Interviewer: The target is an avidin-like protein from Acipenseroidei, the sturgeons and paddlefishes, and the binder is a nanobody.

Target: MKNAILFTTFNLLFQVAFYNCNAHKCNLIGNWTNELGSNMTIDKPTPGTNFNGFYFTAVTVQNGTVIQKSLLYGAENVQHSDQPVFGFVVNWSFTESISDFVGQCFVDGEGVEKLETMWLLRAKADSSGDNWKATRVGSNLFFRPNK

Starting design: EVQLLESGGGLVQAGDSLRLSCAASGRISSNAVFGWFRQAPGKEREFVAAIYRRGDFAYYADSVKGRFTISRDNAKNTVYLQMNSLKPEDTAIYYCAALRVALFDAWRKPDVYDYWGQGTQVTVSS

Here is the predicted structure of the unmutated complex.
Amino acid sequence: MKNAILFTTFNLLFQVAFYNCNAHKCNLIGNWTNELGSNMTIDKPTPGTNFNGFYFTAVTVQNGTVIQKSLLYGAENVQHSDQPVFGFVVNWSFTESISDFVGQCFVDGEGVEKLETMWLLRAKADSSGDNWKATRVGSNLFFRPNK
Amino acid sequence: EVQLLESGGGLVQAGDSLRLSCAASGRISSNAVFGWFRQAPGKEREFVAAIYRRGDFAYYADSVKGRFTISRDNAKNTVYLQMNSLKPEDTAIYYCAALRVALFDAWRKPDVYDYWGQGTQVTVSS
Repeated sequence: MKNAILFTTFNLLFQVAFYNCNAHKCNLIGNWTNELGSNMTIDKPTPGTNFNGFYFTAVTVQNGTVIQKSLLYGAENVQHSDQPVFGFVVNWSFTESISDFVGQCFVDGEGVEKLETMWLLRAKADSSGDNWKATRVGSNLFFRPNK
Repeated sequence: EVQLLESGGGLVQAGDSLRLSCAASGRISSNAVFGWFRQAPGKEREFVAAIYRRGDFAYYADSVKGRFTISRDNAKNTVYLQMNSLKPEDTAIYYCAALRVALFDAWRKPDVYDYWGQGTQVTVSS
């Protein structure tokens, strides 16, 4: 550890580059925040491609902030993929609606993980005549939360 | 087709109160959201407040919570915005908007709303 400053700096840079290459696998498990400030947690309680979790929506009300917690469950396509594709359902606890998300977990050369998703939201329609108006499409980016 | 008509705007002094109304006509989903947005000169349209048709609580921008109250008369499909302790910074055109299905966290974004009123001017003099 105490040889030459130049030698120590060279070894550290090499090790960081090597770890970044090895850390270029994108993992769905853990906490995520979207570009709107919502949070979700993904967990894999049993081995395999299935996962579950929670989606947390924070909203400002008269007396502060309320957290709306909704159940999440889904699957990744292939175990141990480096940048897995996935799909999950969120059963919204505060509306009569459900969303499906599909996307892919990406990791860049800096080791930064993100989820690129598209979603459908289906709300309960009052009648079948309103069916086509009851579904919306959109996209979300998810990042690891800042500590 | 849903049409929204705002009323109740005007010129008031700082510290005054004002109540806006938004009457909706046409078919509106039981899972709809009503929102209020405002646009000051030279600025983008910004979120003020929203209320779900079925929700027990309303949502507010940080800049107005504690001063503004959104409410809804479900039987009349009318939404109200009670604005208290008005400041010159509240000067804007206020728009009523309707989102035909509740979204999980994009309710603050004006571009997701399906229907818009023509707006009503609120001017707060110092």

How does it sit?

Designer: Numbering sequentially along each chain, CDR3 lies against the target's Trp92, Trp119, Leu121 and Arg136. CDR1 reaches the target's Asp126 and Asp130, while CDR2 and the framework follow its Val59 to Gln62. Every structure and outcome here is computed, not measured. Edits are made to the best design so far, the parent.

Interviewer: Binder Val101 touches target Leu121, Ala123, Ala134 and Arg136, and Lys109 touches Leu36. Should Val101Met/Lys109Trp bind worse than the parent?

Designer: Yes, it is predicted to. Met101 adds target Thr135 and Trp109 keeps Leu36, but binder Phe104 leaves target Tyr55. The extra bulk may unseat the loop.

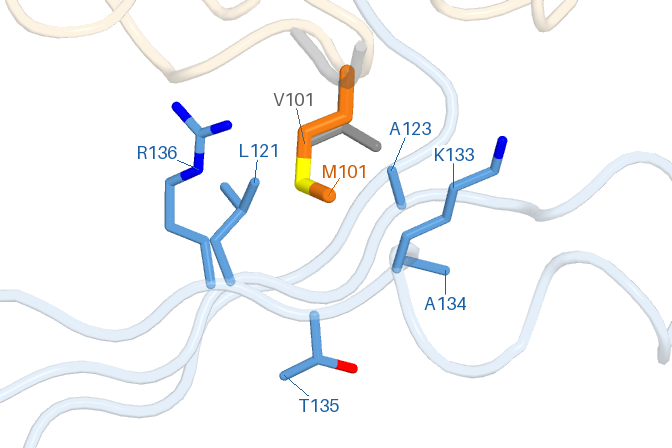
Val101Met near target Leu121, Thr135 and Arg136, with the old side chain gray, the new orange and target residues blue. Only one of the repeated predictions is pictured each time, with dashes for its possible hydrogen bonds; the discussion ignores those that don't recur across predictions.

Interviewer: Binder Arg100 hydrogen-bonds to target Lys133's backbone, near Arg136, and Ala106 grazes Leu36. Is Arg100Trp/Ala106Arg deleterious?

Designer: No, it is predicted to be advantageous and becomes the parent. Trp100 rests on target Lys133. Arg106 pairs with target Glu35, lies against Leu36 and Trp119, and hydrogen-bonds to Ser139's backbone and Asn140. Both relieved charge repulsion and the longer reach could help.

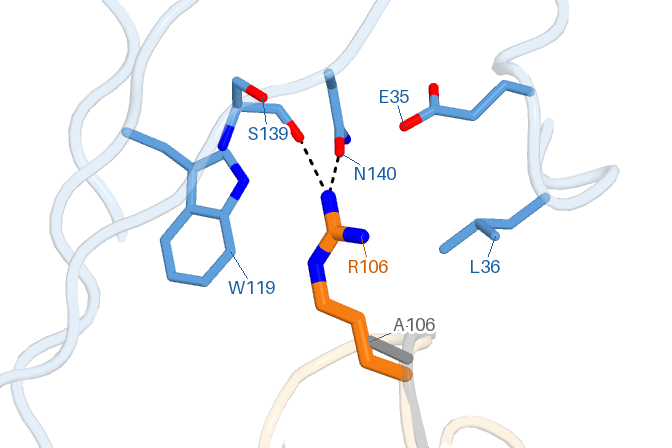
Ala106Arg with target Glu35, Leu36, Trp119, Ser139 and Asn140.

Interviewer: Binder Val101 now touches target Ala123 and Arg136, and Phe104 sits among Tyr55, Trp92, Phe101, Trp119 and Leu121. How would Val101Leu/Phe104Tyr change the interaction?

Designer: It would weaken it greatly, by prediction. Leu101 touches more of the target, and Tyr104 hydrogen-bonds to target Asn140 but leaves Trp119. Burying a hydroxyl in this greasy pocket may be costly.

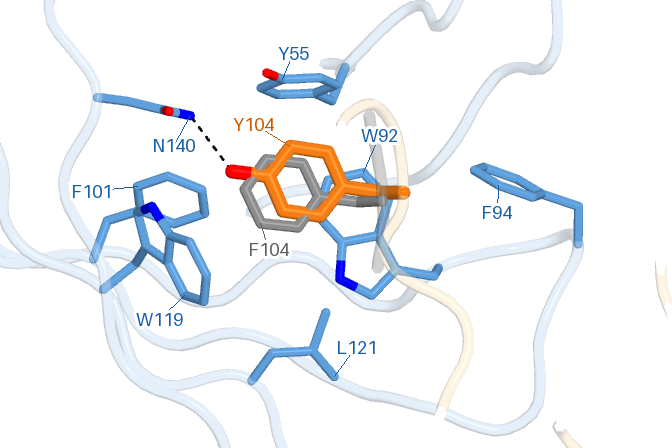
Phe104Tyr among target Tyr55, Trp92, Trp119 and Asn140.

Interviewer: Binder Arg27 and Arg54 form salt bridges with target Asp130 and Glu96, and Ile28 brushes Asp126. After Arg27Ser/Ile28Gln/Arg54Ile, how well does it bind?

Designer: Far less well, the prediction says. No reliable pose emerges, so there are no contacts to read. Losing charge pairing might contribute, but no single edit can be blamed.

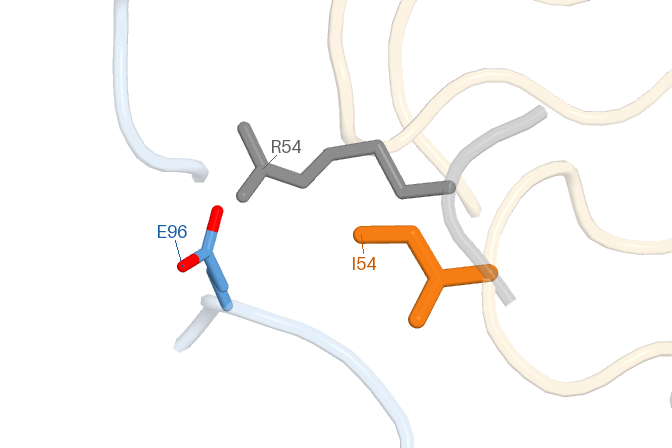
Arg54Ile beside target Glu96.

Interviewer: Binder Tyr59 touches target Val59 and hydrogen-bonds to Ala58's backbone, while Phe104 occupies the aromatic pocket. Should Tyr59Phe/Phe104Ile bind worse?

Designer: Yes, worse in the prediction. Phe59 loses the hydrogen bond, and Ile104 reaches target Phe94 but leaves Tyr55, Phe101 and Trp119. Binder Val101 and Ala102 also lose contacts, suggesting the loop shifts.

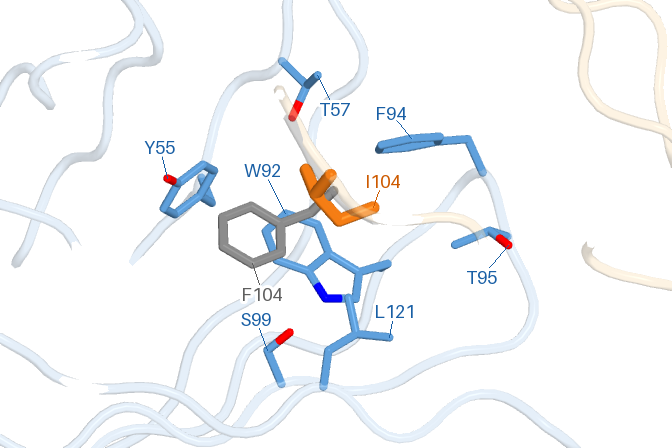
Phe104Ile near target Tyr55, Trp92, Phe94 and Leu121.

Interviewer: With binder Tyr59 on target Ala58 and Val59, and Lys109 on Leu36, is Tyr59Phe/Lys109Phe deleterious?

Designer: No, it is predicted to be neutral, and the parent stays. The new rings keep target Val59 and Leu36. The tyrosine hydroxyl seems dispensable, which points toward Phe104Ile as the previous design's problem.

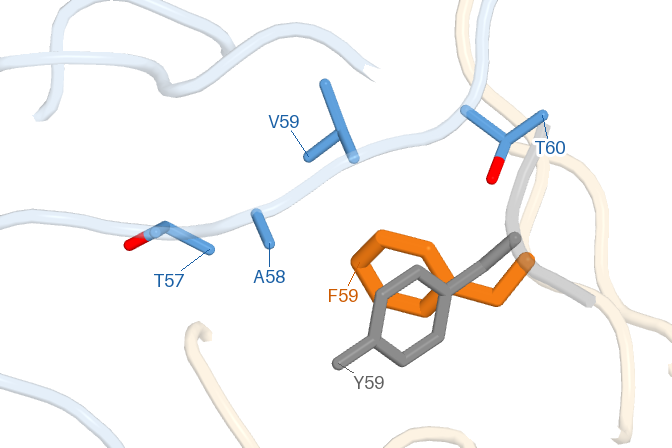
Tyr59Phe beside target Ala58 and Val59.

Interviewer: Binder Asp105 hydrogen-bonds to target Asn34, Ser38 and Tyr55, and Tyr59 lies on Ala58 and Val59. How would Tyr59Arg/Asp105Gly change things?

Designer: Predicted binding weakens sharply. Arg59 keeps the backbone bond but not the packing. Gly105 loses the polar network, and binder Phe104 leaves target Tyr55 and Trp92. The aspartate probably anchors the loop.

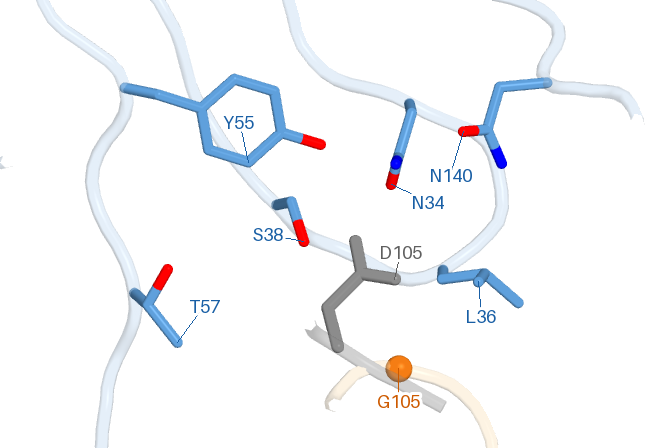
Asp105Gly near target Asn34, Ser38 and Tyr55.

Interviewer: Binder Arg27 pairs with target Asp130, and Asn31 hydrogen-bonds to Lys124's backbone. After Arg27Pro/Asn31Ala, how well does it bind?

Designer: Probably far less well, as the prediction cannot place it confidently. Neither replacement can make the old polar contact, and proline may also distort CDR1.

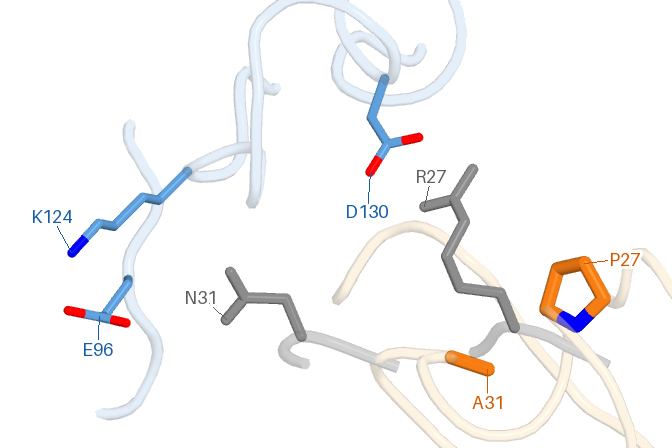
Asn31Ala and Arg27Pro laid onto the parent's pose, with target Glu96, Lys124 and Asp130.

Interviewer: Binder Ser29 only skims target Asp126, and Tyr115 skims Lys133. Should Ser29Arg/Tyr115Asp bind worse?

Designer: Yes, that is the prediction. Arg29 gains a salt bridge to target Asp130 but approaches the positive Lys133, while Asp115 makes no lasting contact. Repulsion may offset the new pairing.

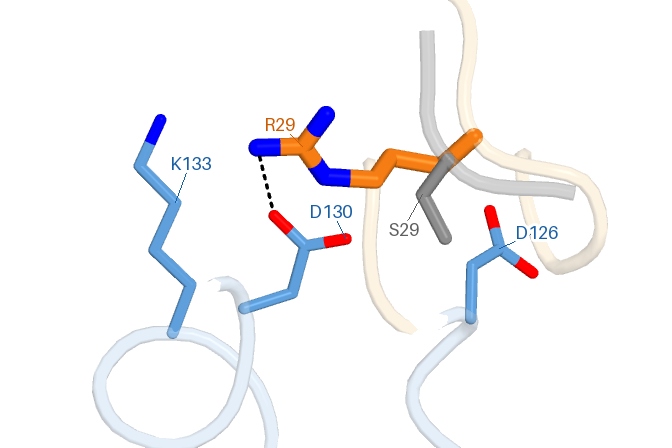
Ser29Arg with target Asp126, Asp130 and Lys133.

Interviewer: Binder Arg27 pairs with target Asp130 near Lys133, and Val112 grazes Arg136. Is Arg27Lys/Val112Leu deleterious?

Designer: No, it is computed to be neutral, so the parent stands. Lys27 keeps the salt bridge and Leu112 remains peripheral. Either positive side chain seems to serve at 27.

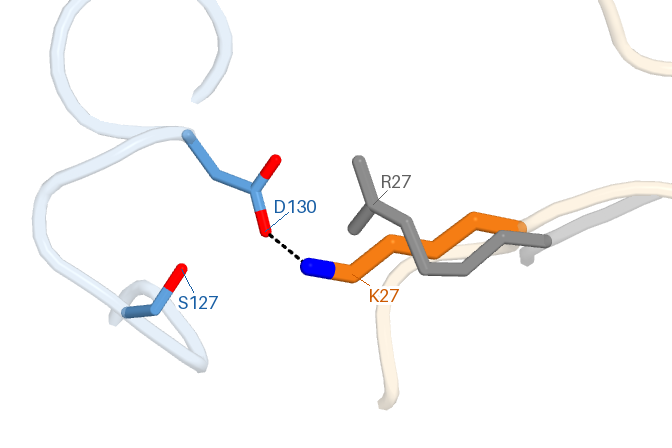
Arg27Lys beside target Ser127 and Asp130.

Interviewer: Binder Gly55 has no stable contact, and Phe57 lies on target Val59 and Phe94. How would Gly55Asn/Phe57Leu change the interaction?

Designer: It is predicted to strengthen it, and both edits carry forward. Leu57 keeps target Phe94, which Asn55 brushes. Binder Tyr60 and Asp62 gain hydrogen bonds to target Gln62 and Thr60, so the smaller residue at 57 may let the framework settle.

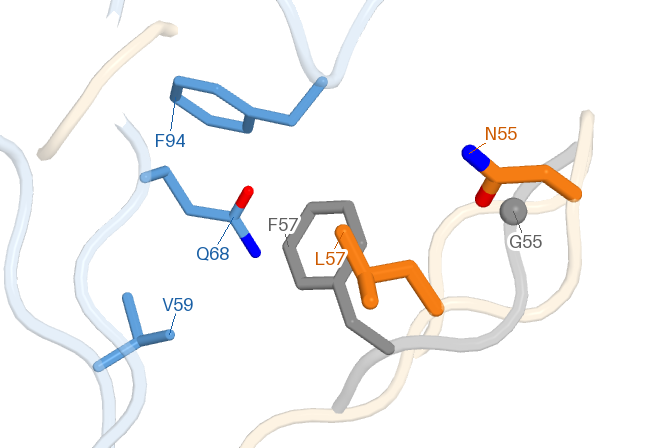
Phe57Leu and Gly55Asn with target Val59, Gln68 and Phe94.

Interviewer: Binder Tyr52 touches target Thr95 and hydrogen-bonds to Glu96's backbone, and Tyr59 covers Val59. After Tyr52Trp/Tyr59Asp, how well does it bind?

Designer: Much less well, by prediction. Trp52 keeps target Thr95 without the hydrogen bond, and Asp59 leaves Val59. The new framework bonds and Leu57's contact go too. Charge probably suits that nonpolar valine poorly.

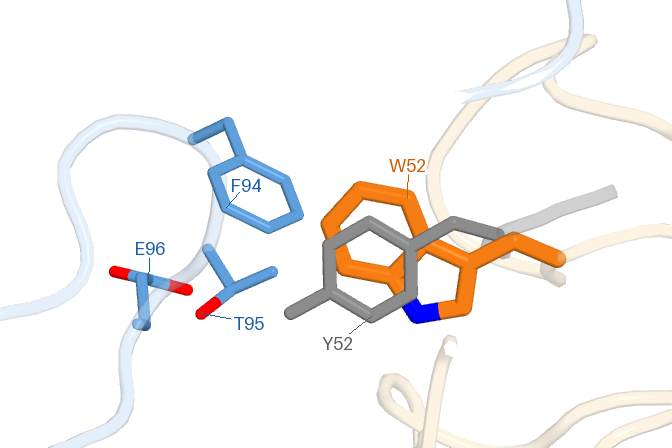
Tyr52Trp with target Phe94, Thr95 and Glu96.

Interviewer: Binder Arg54 pairs with target Glu96 near Lys124, Leu103 touches Trp119, Leu121 and Arg136, and Phe104 fills the pocket. Should Arg54Pro/Leu103Ile/Phe104Pro bind worse?

Designer: No, it is predicted to bind better and becomes the parent. Pro54 lets go of the target, so that salt bridge is dispensable here. Ile103 keeps the same partners, Pro104 meets target Trp92, Phe94 and Leu121, and binder Asp105 gains packing against target Leu36 and Tyr55. Isoleucine at 104 had the same partners and fared worse, so proline's stiffness may matter, though no edit is tested alone.

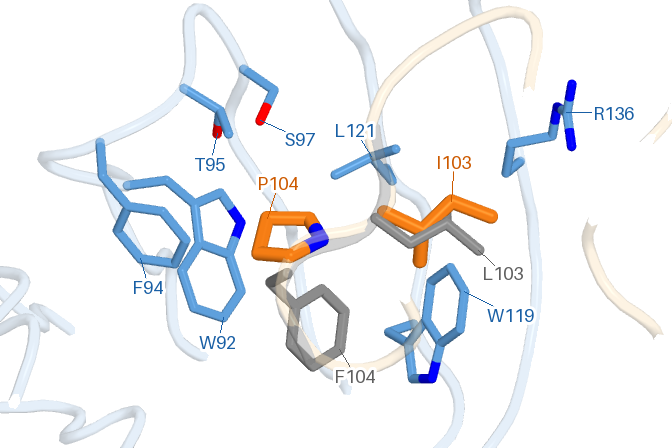
Phe104Pro and Leu103Ile with target Trp92, Phe94, Trp119, Leu121 and Arg136.

Interviewer: Binder Ser29 and Leu99 lightly touch target Asp126 and Arg136, and Tyr52 holds Thr95 and Glu96. Is Ser29Ile/Tyr52Thr/Leu99Arg deleterious?

Designer: Yes, severely in the prediction, which finds no trustworthy pose. Threonine may be too short to replace tyrosine, and Arg99 could repel target Arg136.

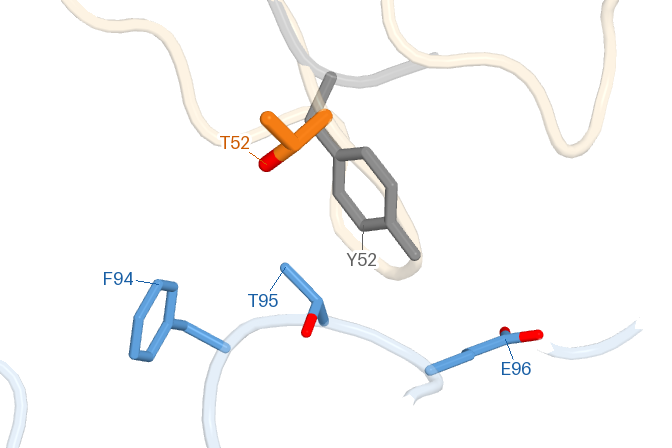
Tyr52Thr near target Phe94, Thr95 and Glu96.

Interviewer: Binder Asn31 bonds to target Lys124's backbone, and Ala102 touches Thr95. How would Asn31Ser/Ala102Phe change the interaction?

Designer: A large weakening is predicted. Ser31 loses contact, and binder Ser30 loses its bonds to target Asp126. Phe102 adds target Phe94 while binder Leu57 leaves it, which suggests crowding.

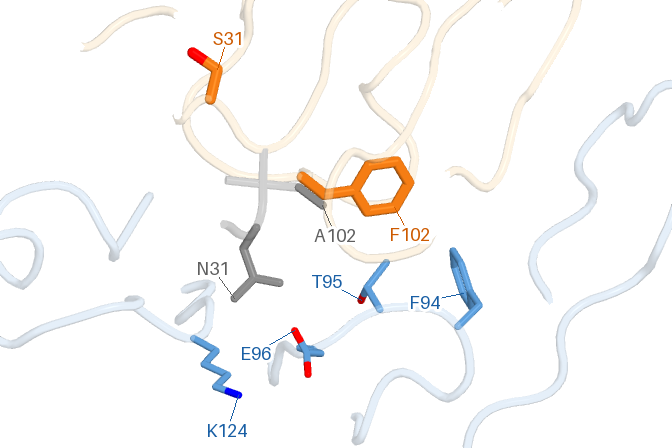
Ala102Phe and Asn31Ser with target Phe94, Thr95, Glu96 and Lys124.

Interviewer: Binder Ser29 grazes target Asp126, Pro104 meets Trp92, Phe94 and Leu121, and Asp114 pairs with Arg136. After Ser29Val/Pro104Met/Asp114Pro, how well does it bind?

Designer: Predicted binding drops steeply. Val29 stays peripheral, Met104 trades target Leu121 for Thr95, and Pro114 loses the salt bridge. A looser loop and the missing charge could both contribute.

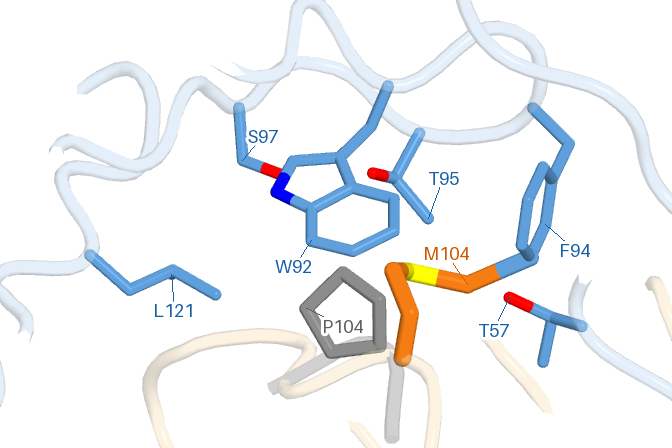
Pro104Met near target Trp92, Phe94, Thr95 and Leu121.

Interviewer: Binder Asn31 and Tyr52 bond to the backbone of target Lys124 and Glu96. Should Asn31Ile/Tyr52Ile bind worse?

Designer: Yes, far worse in the prediction. Ile31 loses contact and Ile52 merely skims target Phe94 and Thr95. Neither side chain can hydrogen-bond, which likely loosens both loops.

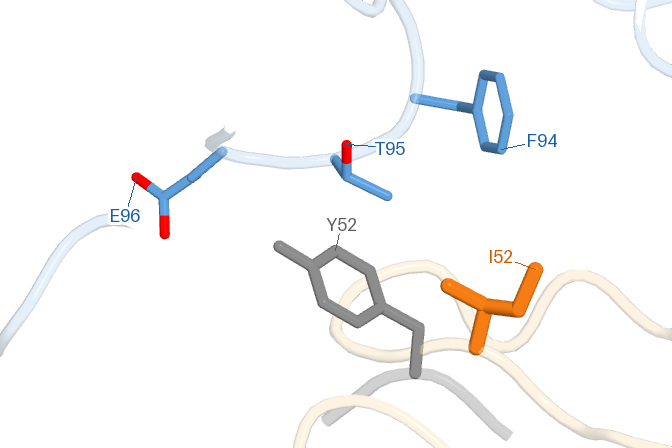
Tyr52Ile with target Phe94, Thr95 and Glu96.

Interviewer: Which design is best overall?

Designer: The one combining Arg100Trp/Ala106Arg, Gly55Asn/Phe57Leu and Arg54Pro/Leu103Ile/Phe104Pro. It is predicted to bind far better than the start, with a confidently modelled interface.

Its sequence: EVQLLESGGGLVQAGDSLRLSCAASGRISSNAVFGWFRQAPGKEREFVAAIYRPNDLAYYADSVKGRFTISRDNAKNTVYLQMNSLKPEDTAIYYCAALWVAIPDRWRKPDVYDYWGQGTQVTVSS

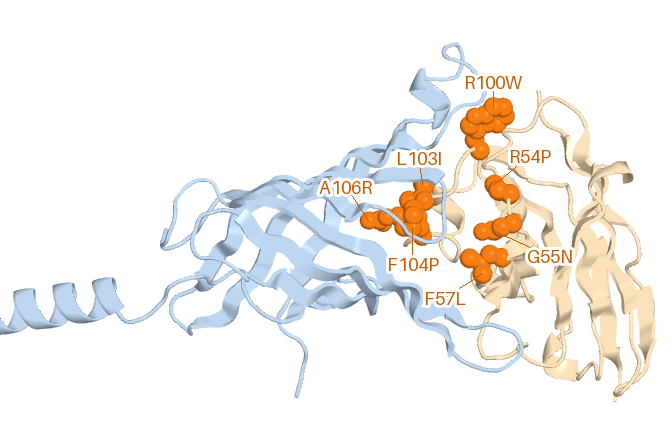
The final complex, target pale blue and binder pale orange, with side chains changed from the start as orange spheres.

Interviewer: What does this target want from a binder?

Designer: The predictions favor a CDR3 with small nonpolar residues at 101 and 102, and Ile103 and Pro104 against the target's Trp92, Phe94, Trp119 and Leu121 patch. Around them, they favor Asp105 for the target's Asn34, Ser38 and Tyr55, Trp100 on its Lys133, Arg106 along its Leu36 and Trp119, and Asp114 opposite its Arg136.

Elsewhere they favor a positive residue at binder 27 for target Asp130, Asn31 and Tyr52 for backbone hydrogen bonds, leucine at 57, an aromatic ring at 59, and the framework's bonds to target Thr60 and Gln62.

They disfavor extra bulk at binder 101 or 102, charge at 59, new positive charge near target Lys133 or Arg136, and removal of the polar anchors at binder 27, 31, 52, 105 and 114. Since every design changes several residues together, these preferences are inferences.